# Side-chain swaps in a nanobody against a Rhodobacterales N-acetyltransferase

The target is an N-acetyltransferase from Rhodobacterales.

Target sequence: MPTEDQLFAAVDASWPAHRTQELGGWTLREGRGGGQRVSAASGEGDIAQAEAAMEAMGQDKLFMIRGDQSDLDQELAARGYVIKDPVDLLVGSARDIAQGYDPKKQAIFTGLPMAILTEIWAAGGIGPERINVMERASCAKSYVLGRLNARAAAAAFVGNHDGVTMAHAVEVLAPVRRNGMAESMMRAAAGWGVENGAEVFAVLATQANTGAQSLYRKMGMETATQYHYRINTP

Starting nanobody (VHH), numbered sequentially along the chain: QVQLQESGGGLVQPGGSLRLSCAASGFSFSIHSMSWVRQAPGEGREWVSSIKAFSGKKYYADSVKGRFTIARDNVKNTLYLLMDSLKSDDTAVYYCARQRGEGDYDSWGQGTQVTVSS

The two are predicted to dock like this:
């Protein structure tokens, strides 16, 4: 089982910030509009120092609270930061998950950023800034196109770092949801991971996303760790 | 029970072509990387070609590059080897094998004889 540090290293490798800076115990992330995961500060140190650095980047004051950081979490709460988007990191055996892949719900792996993938992501609210995150990843990686009845139906991004394969940006077009397309794509992503030397398949799901949570647990995945954000902005 | 059954071998003249097939049953074919391995009379087994299950990447021994093409059909659970520009050195029994890791095979077919002779 990977350590928490190994899991978060895989997150950072497969879904990277534009730039990172180490400052006073903090890892600061320049996200360029790619979302909270690529913009949040992690680590621990002088809160005012992190705030000043994030302000200088033109970004919201946003912290990722991992593991046992209760003192930091309470201090941020006392400063008016509110909790946002609690997330589970779920893991499972890549080989076991791959066994359930249904090739009638085809997953196609490509290194080319096909226009149809961009269209599917846009339909789900995933815009160019988050696609830029995928392009920045330097680990072994692939775009994934899901097809149902020979028609494009879904998109995802997959990366592998040190034996942990992660899937990101899973999007299924609304008319074809509840047809098992997401499950098939994730099982194929795990199999792609095995081909790249992974023993572990991992995903991130907000606790509020009960559909994704239910799907991943059905696939035999379990929560390995959790995090939430603390944000101080109106 | 894993079963692999090769077919399509035969006698062919130099420069000729053959298509080998391998019917797979008893396991989830679509999730396994597959290989062709051949054995000439009095020789050890020689890896010929492999195809990955998910990425679809194809690999060939130097001795067959540009002449052989590996393919798979995950709906029909069938592995193929298209052999063109055959030479006498290609004479061998050709085996379909299920790959567990690089160079590591856990299931084999019975083999099909390919004979290239004028």
């Amino acid at each position: 089982m990977p350590t928490e540090d190994q899991l978060f290293a895989a997150v950072d490798a497969s879904w990277p910030a534009h730039r990172t800076q180490e400052l006073g115990g903090w890892t600061l992330r320049e996200g360029r509009g790619g979302g909270q995961r690529v913009s949040a500060a992690s680590g621990e140190g002088d809160i005012a120092q992190a705030e000043a650095a994030m302000e200088a980047m033109g970004q919201d004051k946003l912290f990722m609270i991992r593991g046992d950081q209760s003192d930091l979490d309470q201090e941020l709460a006392a400063r008016g930061y509110v909790i946002k988007d609690p997330v589970d990191l779920l893991v499972g055996s890549a080989r076991d998950i791959a066994q359930g892949y249904d090739p009638k719900k085809q997953a196609i792996f490509t290194g080319l950023p096909m226009a149809i993938l961009t269209e599917i992501w846009a339909a789900g609210g995933i815009g160019p800034e988050r696609i830029n995150v995928m392009e920045r990843a330097s680990c072994a990686k692939s775009y994934v196109l899901g097809r149902l009845n020979a028609r494009a139906a879904a998109a995802a991004f997959v990366g592998n770092h040190d034996g942990v394969t992660m899937a990101h940006a899973v999007e299924v077009l609304a008319p074809v949801r509840r047809n098992g397309m997401a499950e098939s794509m994730m099982r194929a992503a795990a199999g792609w991971g095995v081909e790249n030397g992974a023993e572990v398949f991992a995903v991130l799901a907000t606790q509020a996303n009960t559909g994704a949570q239910s799907l991943y647990r059905k696939m035999g995945m379990e929560t390995a760790t959790q995090y939430h954000y603390r944000i101080n902005t109106p | 029970q894993v079963q692999l059954q090769e077919s399509g071998g035969g006698l062919v003249q130099p420069g000729g072509s053959l298509r080998l097939s391998c019917a797979a049953s008893g396991f989830s074919f679509s999730i396994h990387s597959m290989s062709w391995v051949r054995q000439a009379p009095g020789e050890g087994r020689e890896w010929v070609s492999s195809i990955k299950a998910f990425s679809g990447k194809k690999y060939y021994a130097d001795s067959v590059k540009g002449r052989f093409t590996i393919a798979r059909d995950n709906v029909k659970n069938t592995l193929y080897l298209l052999m063109d520009s055959l030479k006498s050195d290609d004479t061998a029994v050709y085996y379909c094998a299920r790959q567990r890791g690089e160079g590591d095979y856990d299931s084999w077919g019975q083999g099909t004889q390919v004979t290239v002779s004028s």

All structures and binding outcomes here are computational predictions, and none has been measured.

## Design 1: S30E

The swap puts a longer, negatively charged side chain in place of S30 in the binder's CDR1. The starting nanobody, the first incumbent, has no reliably modelled position on the target, so its contacts are unknown. The design scores below it. E30 has no dependable partners either, leaving the loss unexplained.

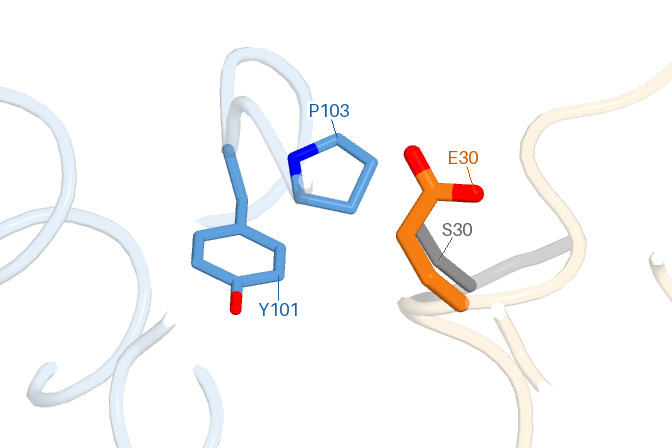
S30E near target Y101 and P103, with the old side chain in gray, the new one in orange and target residues in blue. Throughout, dashed lines are the polar contacts of just the one model drawn; the discussion ignores those that don't recur across predictions.

## Design 2: S30T

Threonine keeps the hydroxyl of the same serine and adds a methyl branch. Predicted binding is weaker than the incumbent's. The placement stays uncertain, although this result and S30E together suggest little room at position 30.

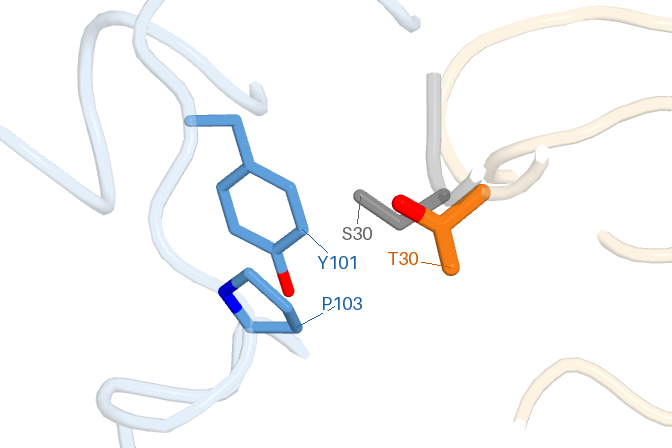
S30T beside target Y101 and P103.

## Design 3: F54D

In CDR2, the aromatic F54, whose partners are undefined, gives way to a small acid. This design is predicted to bind more weakly. No contacts can be assigned to D54, but the loss of a large nonpolar surface is a plausible cost.

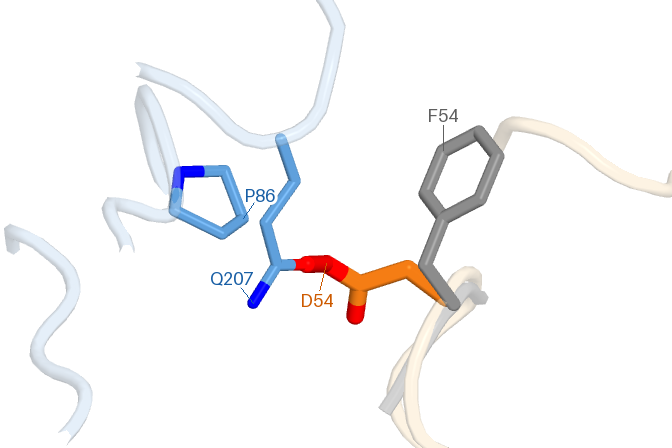
F54D near target P86 and Q207, with the old binder laid onto the new pose.

## Design 4: S55R

The next CDR2 residue, S55, also without known partners, becomes a long, positively charged arginine. The result falls below the incumbent. The complex is too uncertain to show whether size, charge or the missing hydroxyl matters.

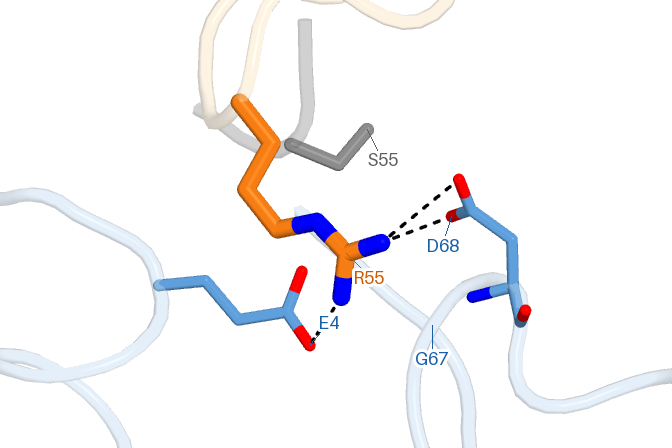
S55R near target E4, G67 and D68, with the old binder superimposed on the new pose.

## Design 5: I31L/S33P/K52R/F54P

CDR1 and CDR2 each receive one conservative swap and one proline, at positions with no established contacts. The combination scores below the incumbent and finds no well-defined site. Proline restricts the backbone and might distort either loop, but no single swap can be blamed.

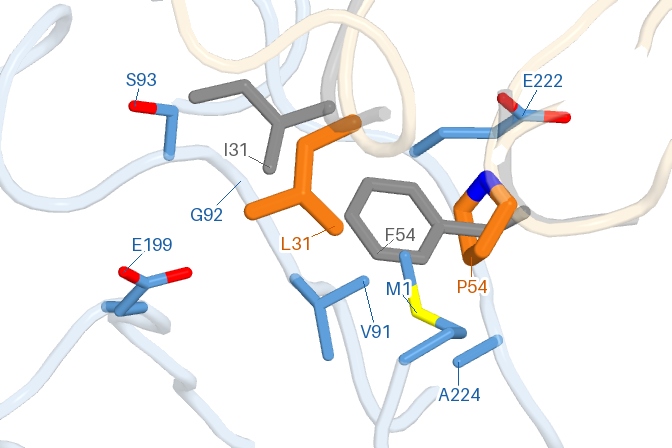
F54P and I31L near target M1, V91, E199 and E222, with the old binder laid onto the new pose.

## Design 6: S30N/S33P/K52F/S55F

Two CDR1 serines become asparagine and proline, while two polar CDR2 residues become phenylalanines. Binding is predicted to be weaker than for the incumbent. The added rings bring no reliable docking in this combination, and the four effects cannot be separated.

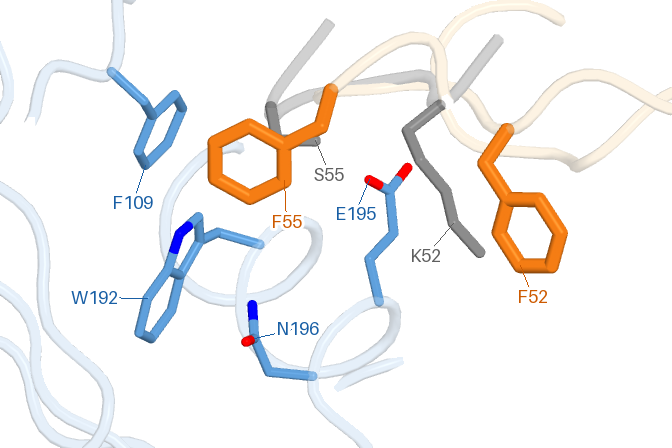
S55F and K52F with target F109, W192, E195 and N196.

## Design 7: I31L

This CDR1 swap from design 5 now appears alone, moving the branch point of I31 while keeping its size and nonpolar character. It scores below the incumbent. Side-chain shape may matter here, though neither residue has contacts certain enough to show how.

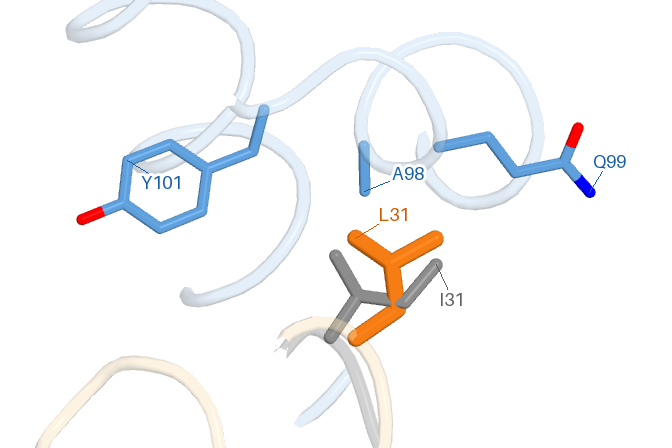
I31L beside target A98, Q99 and Y101.

## Design 8: S33R/K52H/F54W/S55Y

Arginine enters CDR1, and histidine, tryptophan and tyrosine enter CDR2, again replacing residues with unknown partners. The design is expected to bind more weakly, so the starting sequence remains the incumbent. The added bulk could crowd the loops, but the unsettled model cannot confirm this.

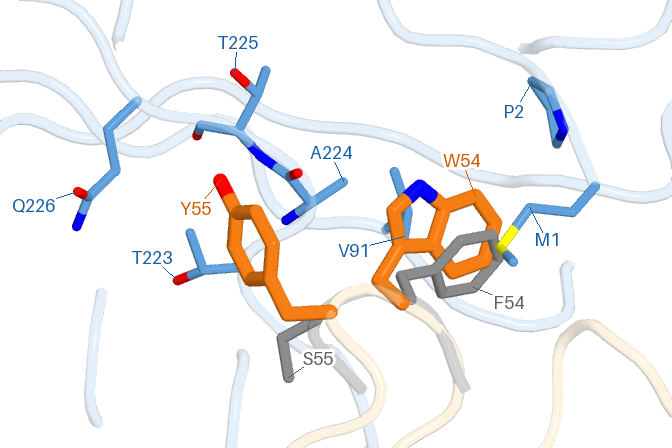
F54W and S55Y near target M1, P2, V91 and T223 to Q226, with the old binder superimposed on the new pose.

## Design 9: S30A

Alanine removes the hydroxyl of S30, a residue with no defined contacts. The design is predicted to bind more tightly and becomes the incumbent. The nanobody now has a credible placement, with A30 resting against target Y101 and P103 in a loop. A methyl group probably suits these two rings because it is both small and nonpolar, which also fits the poorer results with glutamate and threonine.

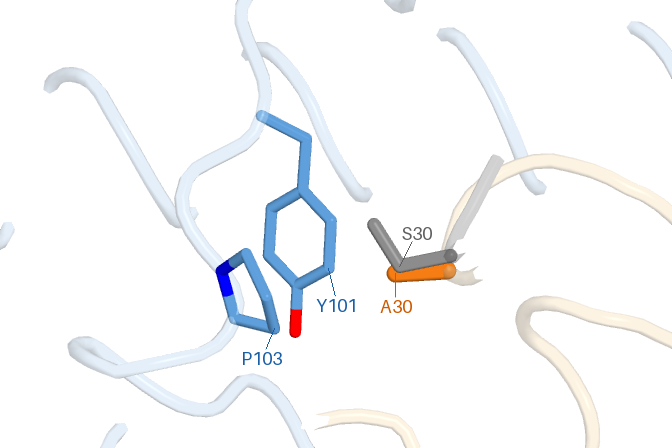
S30A with target Y101 and P103.

## Design 10: A30N

A30, which lies against target Y101 and P103, becomes asparagine. The design scores far below the incumbent, and its position on the target is no longer reliable. A larger, polar amide likely fits poorly against the rings and is costly to remove from water.

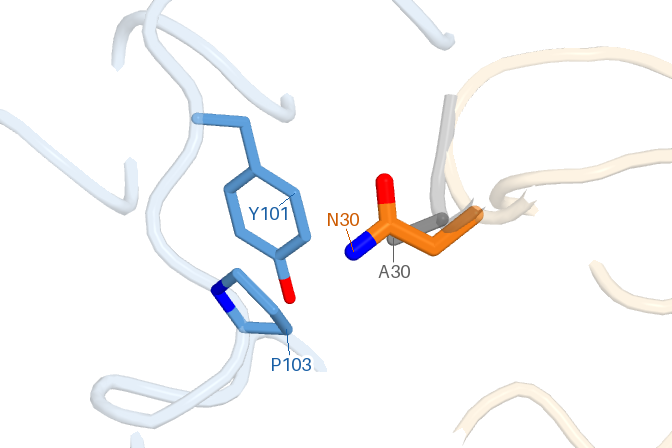
A30N next to target Y101 and P103.

## Design 11: S55D

Aspartate replaces binder S55, which in the incumbent hydrogen-bonds through both backbone and side chain to E195 on a target helix. Predicted binding is much weaker. No dependable contacts remain. The likely cause is that a hydroxyl able to donate a hydrogen bond gives way to a carboxylate that repels the target's glutamate.

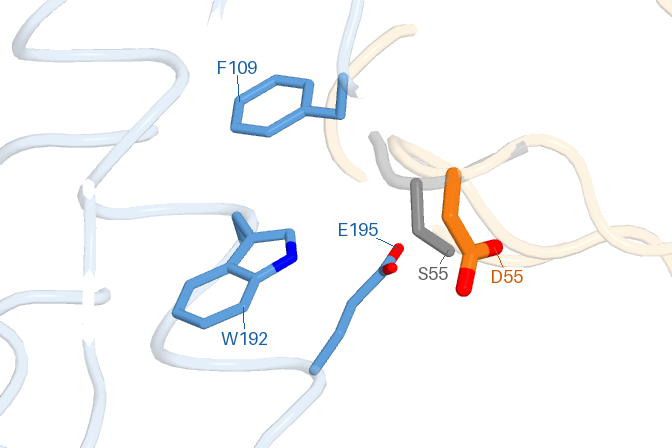
S55D with target F109, W192 and E195.

## Design 12: S28R

S28 in CDR1 makes no lasting contact with the target and is swapped for arginine. This design scores above the incumbent, and S28R is carried forward with S30A. R28 hydrogen-bonds to the backbone of target Q99 and Y101, where a helix runs into a loop, and binder F54 gains a contact with target A98. Arginine plausibly reaches carbonyl oxygens that serine is too short to use, and these are often available at a helix's C-terminal end.

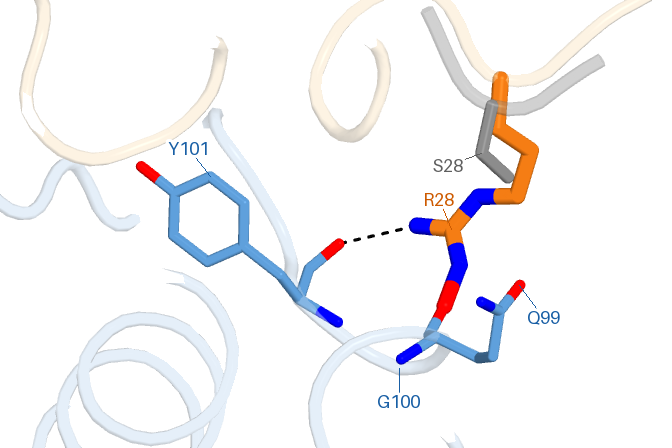
S28R with target Q99, G100 and Y101.

## Design 13: S33A

Alanine replaces S33, a CDR1 residue that does not consistently touch the target. Predicted binding is essentially unchanged, and the incumbent keeps its serine. A33 gains no regular partner, suggesting that the hydroxyl matters little to the interface.

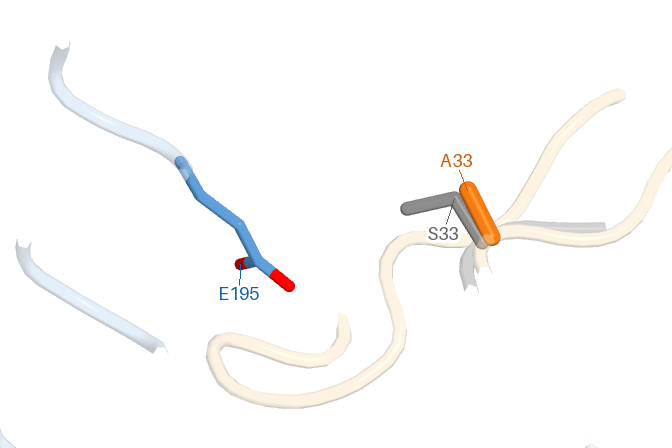
S33A shown with target E195.

## Design 14: A53N

A53 in CDR2, whose backbone hydrogen-bonds to target E195, becomes asparagine. The design is predicted to bind more weakly than the incumbent. N53 keeps the backbone bond, but its neighbor F54 loses contact with target A98. The larger side chain may shift the loop enough to disturb the seating of that ring.

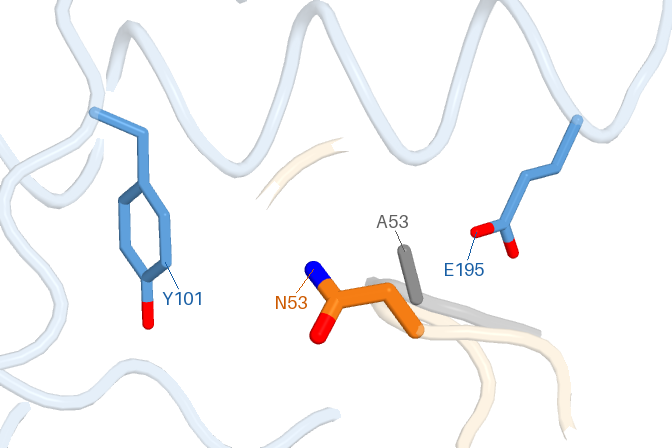
A53N with target Y101 and E195.

## Design 15: I31V/H32Y/K57I/K58T

In CDR1, I31 is shortened and H32 becomes tyrosine, while CDR2 loses two lysines. Of the old residues, only I31 steadily touches the target, at Q99. The design scores above the incumbent, and all four swaps are kept.

V31 still meets target Q99, and Y32, I57 and T58 form no lasting contacts. Elsewhere, binder framework residue N74 comes to lie against target P103. A small change in seating or the reduced positive charge could contribute, but the contacts do not identify which swap helps.

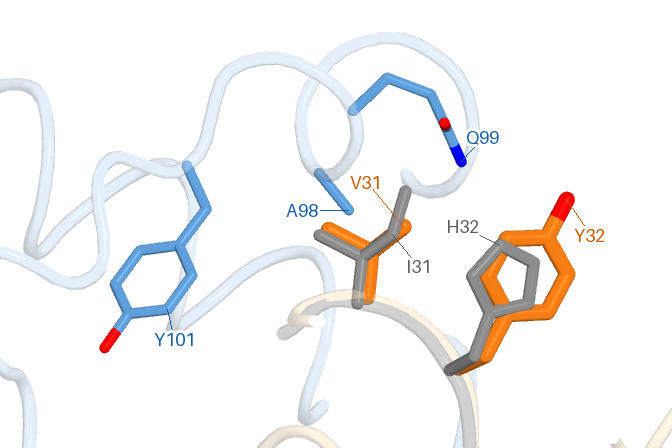
I31V and H32Y with target A98, Q99 and Y101.

## Design 16: R28S/A30I/A53T/S55L

Binder R28, bonded to the backbone of target Q99 and Y101, reverts to serine, and A30, now touching only target P103, grows to isoleucine. In CDR2, A53 and S55, both hydrogen-bonded to target E195, become threonine and leucine. The design scores far below the incumbent and has no trustworthy placement. Losing the arginine's reach and the hydroxyl at 55 while enlarging two alanines probably disrupts both loops, although each swap's share is unknown.

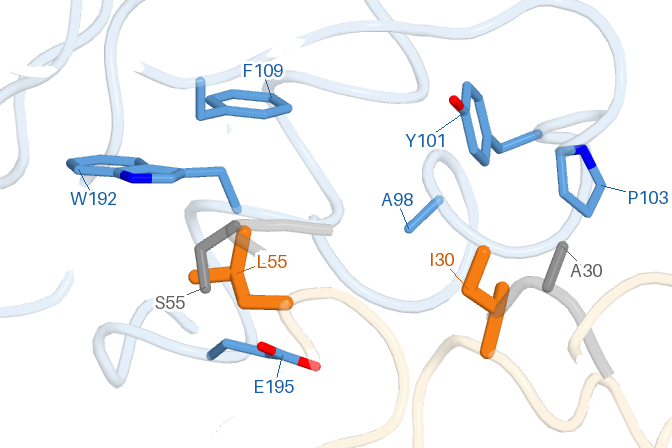
S55L and A30I with target A98, Y101, P103, F109, W192 and E195.

## The final design and what the target favors

Design 15 is the best overall, carrying S28R/S30A/I31V/H32Y/K57I/K58T. It is predicted to bind far more tightly than the starting nanobody, and its interface is modelled with moderate confidence.

Final sequence: QVQLQESGGGLVQPGGSLRLSCAASGFRFAVYSMSWVRQAPGEGREWVSSIKAFSGITYYADSVKGRFTIARDNVKNTLYLLMDSLKSDDTAVYYCARQRGEGDYDSWGQGTQVTVSS

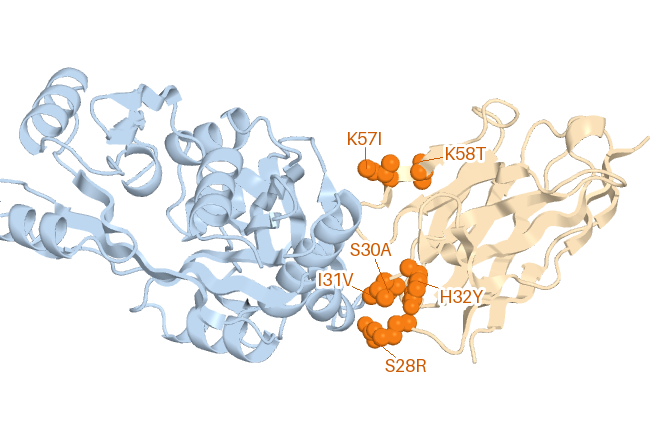
The whole final complex, with the target in pale blue, the binder in pale orange and side chains that differ from the start as orange spheres.

The predictions favor a CDR2 that combines an aromatic anchor with hydrogen bonds to target E195. Binder F54 sits among target A98, Y101, A188, G191, W192 and E195, a largely nonpolar setting suited to a phenyl ring. The backbones of binder A53, F54 and S55 and the S55 hydroxyl all bond to that glutamate, while binder K52 lies against it. Alanine at 53, phenylalanine at 54 and serine at 55 are preferred, as every design replacing one of them scores lower, though often alongside other swaps.

In CDR1, the models favor a long hydrogen-bond donor at 28, with arginine reaching the backbone of target Q99 and Y101, and a very small nonpolar residue at 30, with alanine against target P103. Valine or isoleucine at 31 meets target Q99. Framework residues N74 and V75 extend the interface to target P103 and K104, respectively.

The predictions argue most strongly against asparagine at binder position 30 and an acid at 55. They also disfavor other larger side chains at 30 or 55, asparagine at 53, loss of the ring at 54 and, at least in the starting sequence, leucine at 31.